User: How does this starting nanobody sit on its target, a DUF2922 domain-containing protein from Clostridium?

Target: MKYSLILTFLTSNGERSTLTIADVRSDISPEEVAEVVAVILSENIFTTKNGDLTSFKSARFDERRSTTLEVPV

Starting nanobody: EVQLVESGGGLVQPGGSLTLSCAASGFTGSIFVMAWYRQAPGKKRELVAGVQTDGTTNYMDSVKGRFTISRDNAKNSVYLQMNSLRAEDTAVYYCAALYLGRPARMYWGQGTLVTVSS

Reply: It covers a hydrophobic patch formed by the target's strand residues L19 and I21, helix residues V36 and V39, and loop residues I45 and F46. All three CDRs and some framework residues take part, and binder R102 forms salt bridges with target D27 and E32. Numbering is sequential along each chain, not by an antibody scheme. Every structure and effect on binding here is computed, not measured.

User: What does A104I do in the first round?

Reply: It is predicted to strengthen binding. In CDR3, alanine touches only target V36, while isoleucine also reaches E32 and E35. The larger side chain probably covers more of the helix, including the nonpolar stems of those glutamates. This variant becomes the current lead.

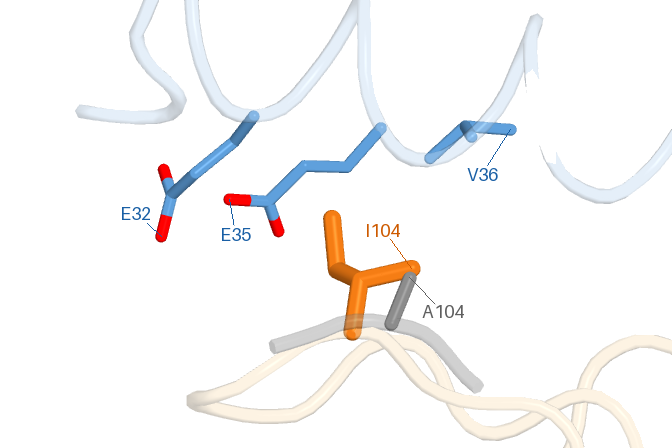
A104I, with the old side chain gray, the new one orange, and target E32, E35 and V36 blue. In every panel, a dashed line is a polar contact in that particular model; the text follows the consensus of the predictions, so the two can differ.

User: And Q52F, in CDR2?

Reply: Computed binding goes down, so Q52 stays. Glutamine rests against target F46, and phenylalanine adds target I45, but binder V33 loses its contact with F46. The new ring may be competing with its neighbour.

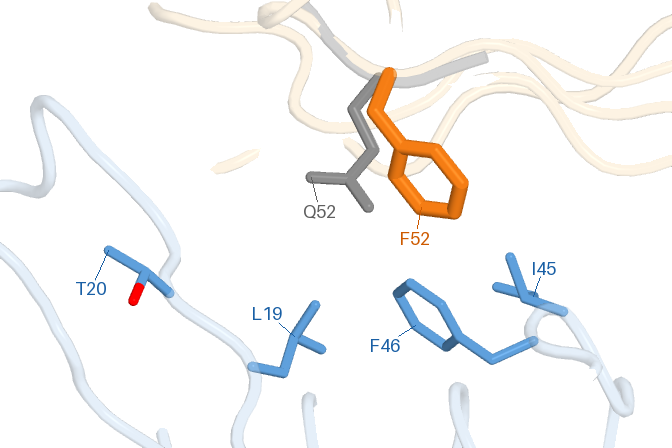
Q52F beside target L19, T20, I45 and F46.

User: How does V33M fare?

Reply: It ranks worse than the current lead. Either residue at this CDR1 position meets target I45 and F46, but binder M106 loses touch with target V39. The longer side chain may nudge the binder out of place.

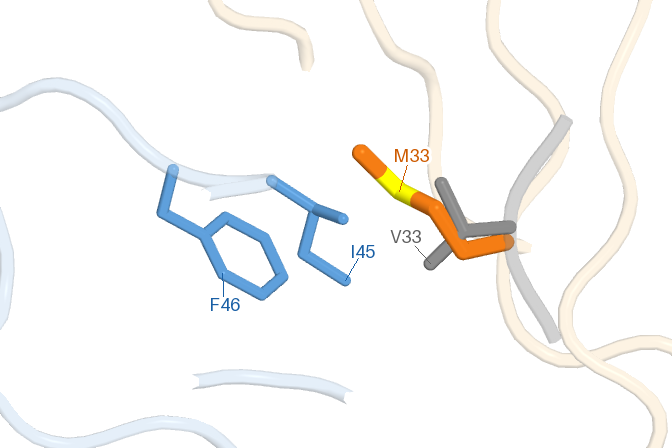
V33M with target I45 and F46.

User: What about L98Y, in CDR3?

Reply: It is expected to hurt badly. Leucine lies against target V39 and I45, whereas the tyrosine variant cannot be placed reliably. Burying a hydroxyl among nonpolar side chains could be costly, though no contacts are available to confirm that.

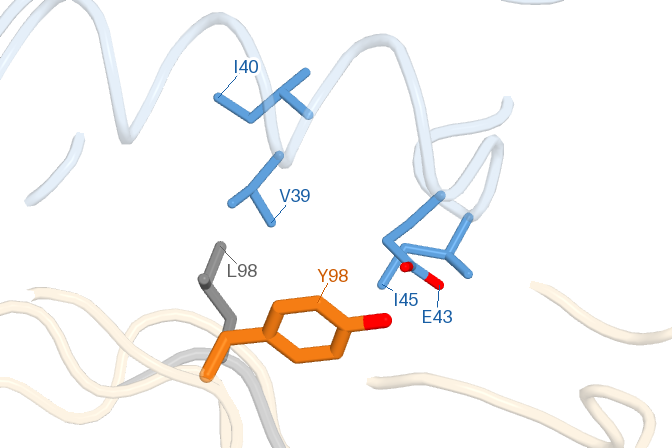
L98Y with target V39, I40, E43 and I45.

User: And L98K at the same position?

Reply: Computed binding falls sharply, and L98 remains. Again no dependable binding arrangement emerges. Lysine would bring a charge to the spot where leucine meets target V39 and I45, plausibly with too little access to water.

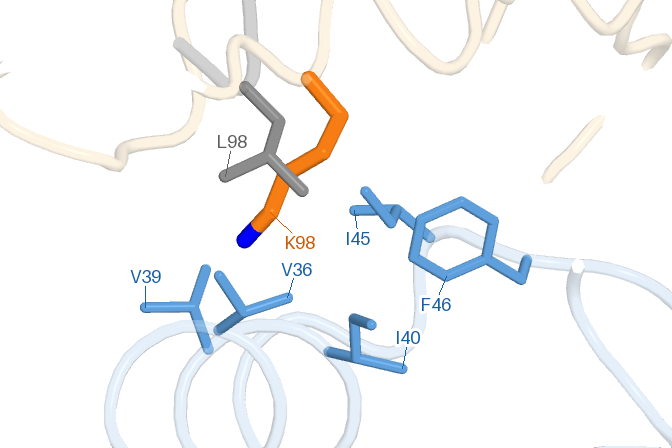
L98K with target V36, V39, I40, I45 and F46.

User: What happens with F32M?

Reply: This CDR1 mutation is predicted to weaken binding and is dropped. Methionine touches target L19, I21 and F46 just as phenylalanine does, and binder I104 even gains a backbone hydrogen bond with target E35. The contacts don't explain the loss, though a rigid ring may fit better than a flexible chain.

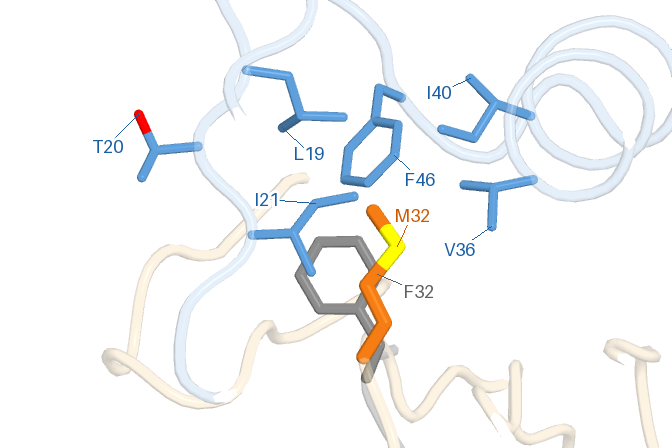
F32M among target residues including L19, I21 and F46.

User: How about F32Y+L98S+M106N?

Reply: The combination ranks far worse, and its placement on the target is uncertain. In the current lead, these binder positions together cover target L19, I21, V39, E43, I45 and F46. Making them all more polar probably suits that largely greasy surface poorly, but no single mutation can be blamed.

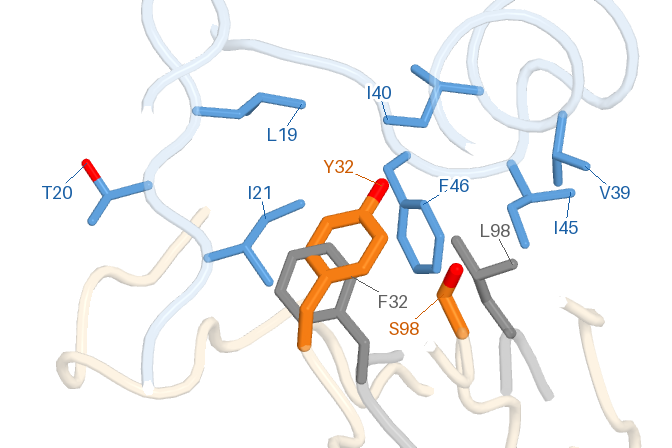
F32Y+L98S with target residues including L19, I21, V39, I45 and F46.

User: What does L98I do?

Reply: It is expected to hurt, so leucine stays. Isoleucine still meets target V39 and I45, while binder A35 gains contact with target I45 and binder I104 a backbone hydrogen bond with target E35. These contacts leave the decline unexplained.

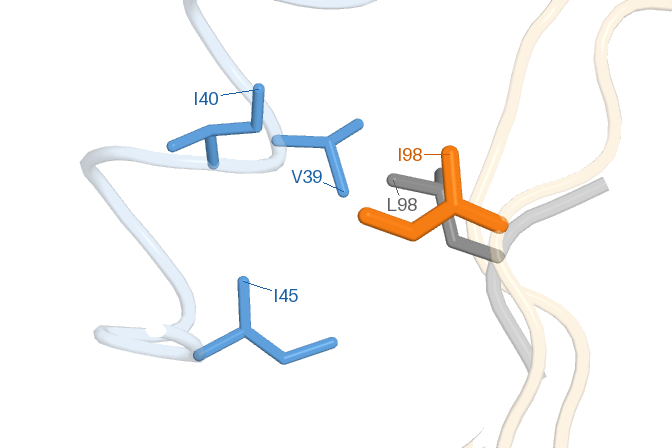
L98I with target V39, I40 and I45.

User: And V33L?

Reply: Computed binding goes down. Leucine keeps valine's contact with target I45 but loses F46, and binder M106 parts from target E43. Taken with V33M, this suggests the site prefers compact valine, which is retained.

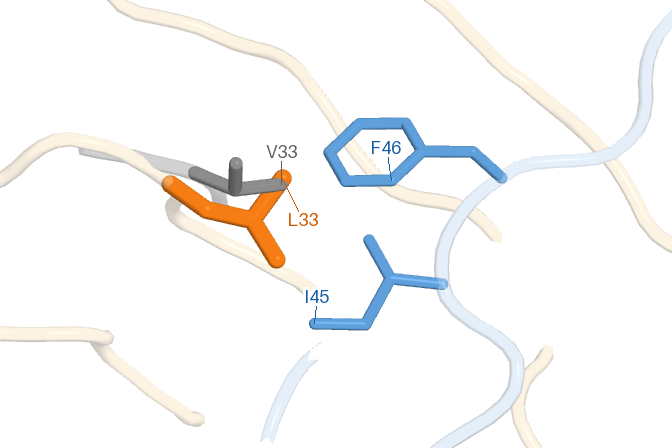
V33L beside target I45 and F46.

User: How does I104L compare with the current lead?

Reply: It ranks worse, so I104 is kept. Leucine still touches target E32 and V36 but trades E35 for I28. Binder R102 also loses its salt bridge to target E32, and binder M106 its contact with target E43. Moving the side-chain branch seems to unsettle nearby parts of CDR3.

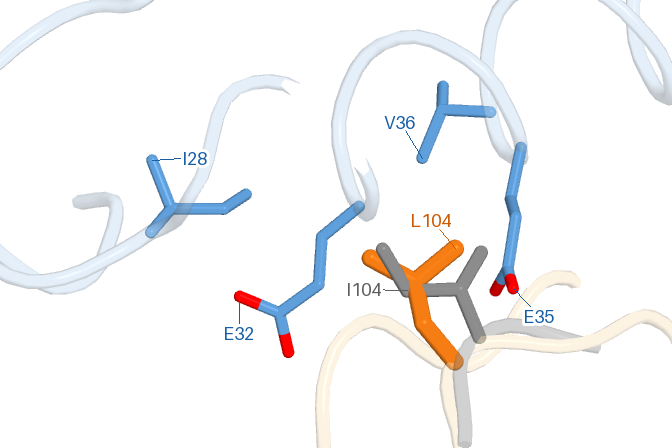
I104L with target I28, E32, E35 and V36.

User: What about G29S, in CDR1?

Reply: Computed binding is essentially unchanged. Neither residue makes lasting contact with the target. Binder G101 gains a backbone hydrogen bond with target R25, to no evident benefit, and the mutation is not carried forward.

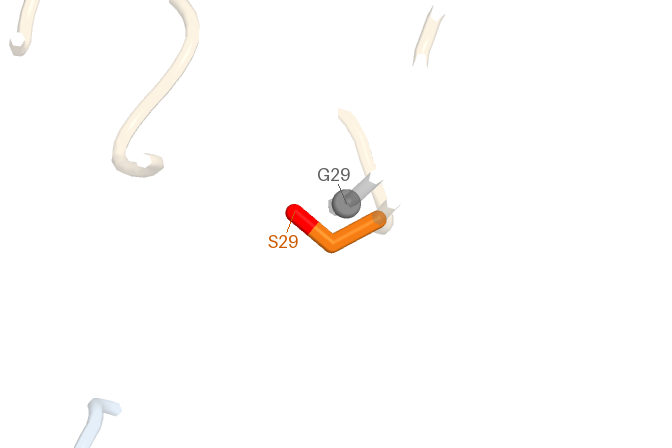
G29S, with no target residue near enough to draw.

User: And N58I, in CDR2?

Reply: It is predicted to weaken binding. Asparagine hydrogen-bonds to the backbone of target I45 and leans on F46, while the variant has no trustworthy placement. Isoleucine's side chain cannot make that bond, which may account for the result. N58 stays.

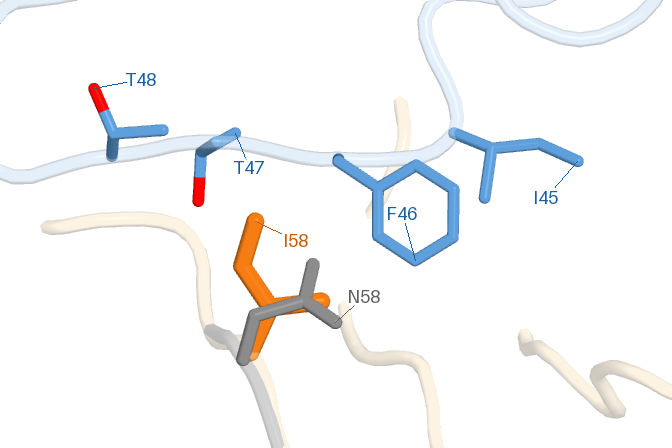
N58I, laid onto the earlier design's pose, with target I45, F46, T47 and T48.

User: What does L98S do alone?

Reply: It ranks about level with the current lead, which stands. Serine loses target I45 and only grazes V39. Elsewhere, binder F32 gains target V36 and V39, and binder Y37 gains a hydrogen bond to target E43. However, binder R45 loses its salt bridge to E43, and binder R102 lets go of target R25 and D27. These shifts may cancel out, and L98S by itself does not explain the large drop with F32Y+L98S+M106N.

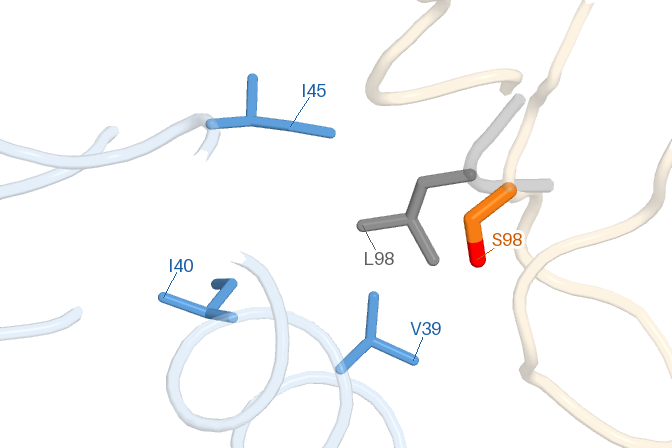
L98S with target V39, I40 and I45.

User: How does the round with Q52E+L98F+Y99D go?

Reply: Computed binding goes up, and all three mutations join A104I in the current lead. Binder F98 keeps leucine's contacts with target V39 and I45 and adds V36 and I40. Binder E52 touches target F46 as glutamine does, and neither residue at CDR3 position 99 engages the target consistently. Fuller packing by a ring without tyrosine's hydroxyl is a plausible reason, but no variant isolates it.

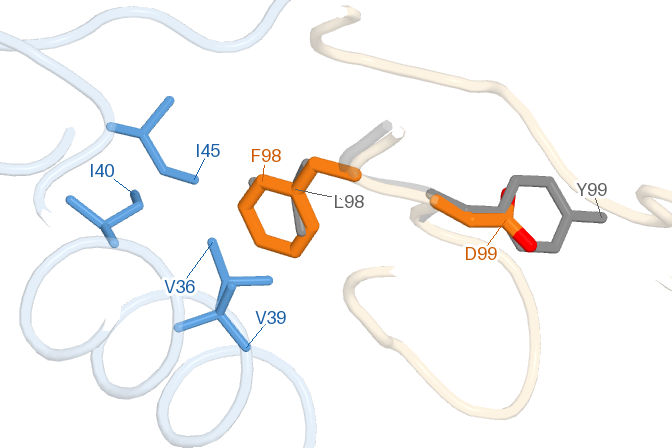
L98F+Y99D with target V36, V39, I40 and I45.

User: And F32L+F98Y+G101I on top of that?

Reply: This set is expected to hurt greatly and is discarded, with no reliable arrangement of the complex. It replaces the binder ring that meets target L19, I21 and F46, adds a hydroxyl to the ring at V36, V39, I40 and I45, and enlarges a CDR3 glycine that skims target R25. The result echoes L98Y, though any of the mutations could contribute.

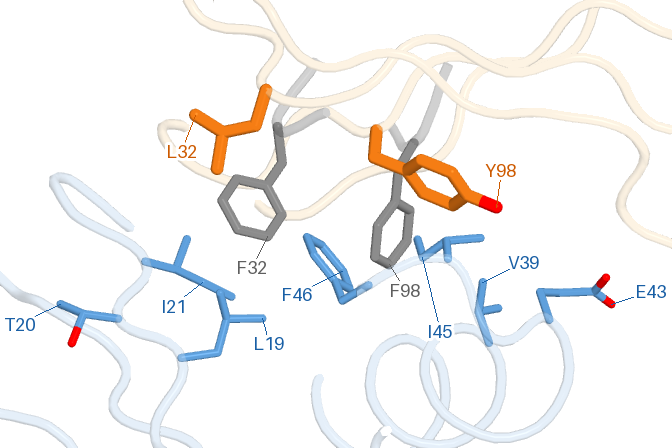
F32L+F98Y with target residues including L19, I21, V39, I45 and F46.

User: What about S30M?

Reply: It is expected to help and enters the current lead. Serine at this CDR1 position has no persistent target contact, while methionine brushes target I21, A22 and D23. It may extend the edge of the interface, although such light contact is only a partial explanation.

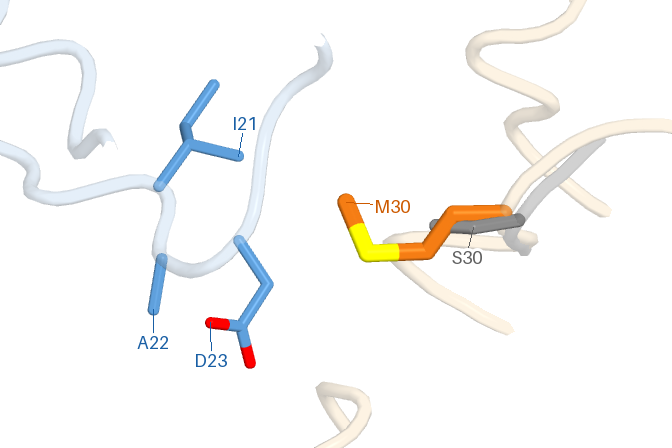
S30M beside target I21, A22 and D23.

User: Which design ranks best overall?

Reply: The one carrying S30M+Q52E+L98F+Y99D+A104I. It ranks far better than the start, and its interface is predicted with moderate confidence.

Its sequence: EVQLVESGGGLVQPGGSLTLSCAASGFTGMIFVMAWYRQAPGKKRELVAGVETDGTTNYMDSVKGRFTISRDNAKNSVYLQMNSLRAEDTAVYYCAAFDLGRPIRMYWGQGTLVTVSS

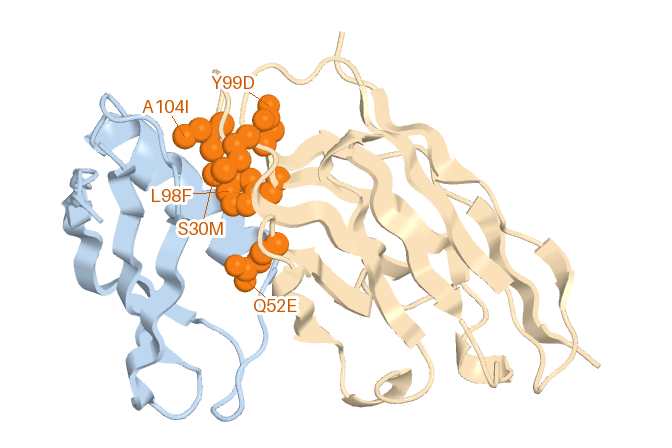
The whole final complex, with the target pale blue, the binder pale orange, and side chains that differ from the start as orange spheres.

User: So what does this target want from a binder?

Reply: The predictions favor a closely fitted hydrophobic core. On the binder, that means aromatic F32 against target L19, I21 and F46, compact V33 against target I45 and F46, and beta-branched I104 along the helix. Binder F98 covers target V36, V39, I40 and I45, although its benefit appears only in combination and serine is tolerated in place of leucine there. Methionine is favored over serine at binder position 30.

Around that core, the best model has polar partners: binder R102 with target D27 and E32, binder Y37 and R45 with target E43, binder N58 with target T47, and the CDR3 backbone with target R25.

The predictions argue most strongly against tyrosine or lysine at binder position 98, and against making several core residues polar at once. They also disfavor longer side chains at 33, phenylalanine at 52 and isoleucine at 58. Even F32M, L98I and I104L lower computed binding, so shape appears to matter as well as hydrophobicity.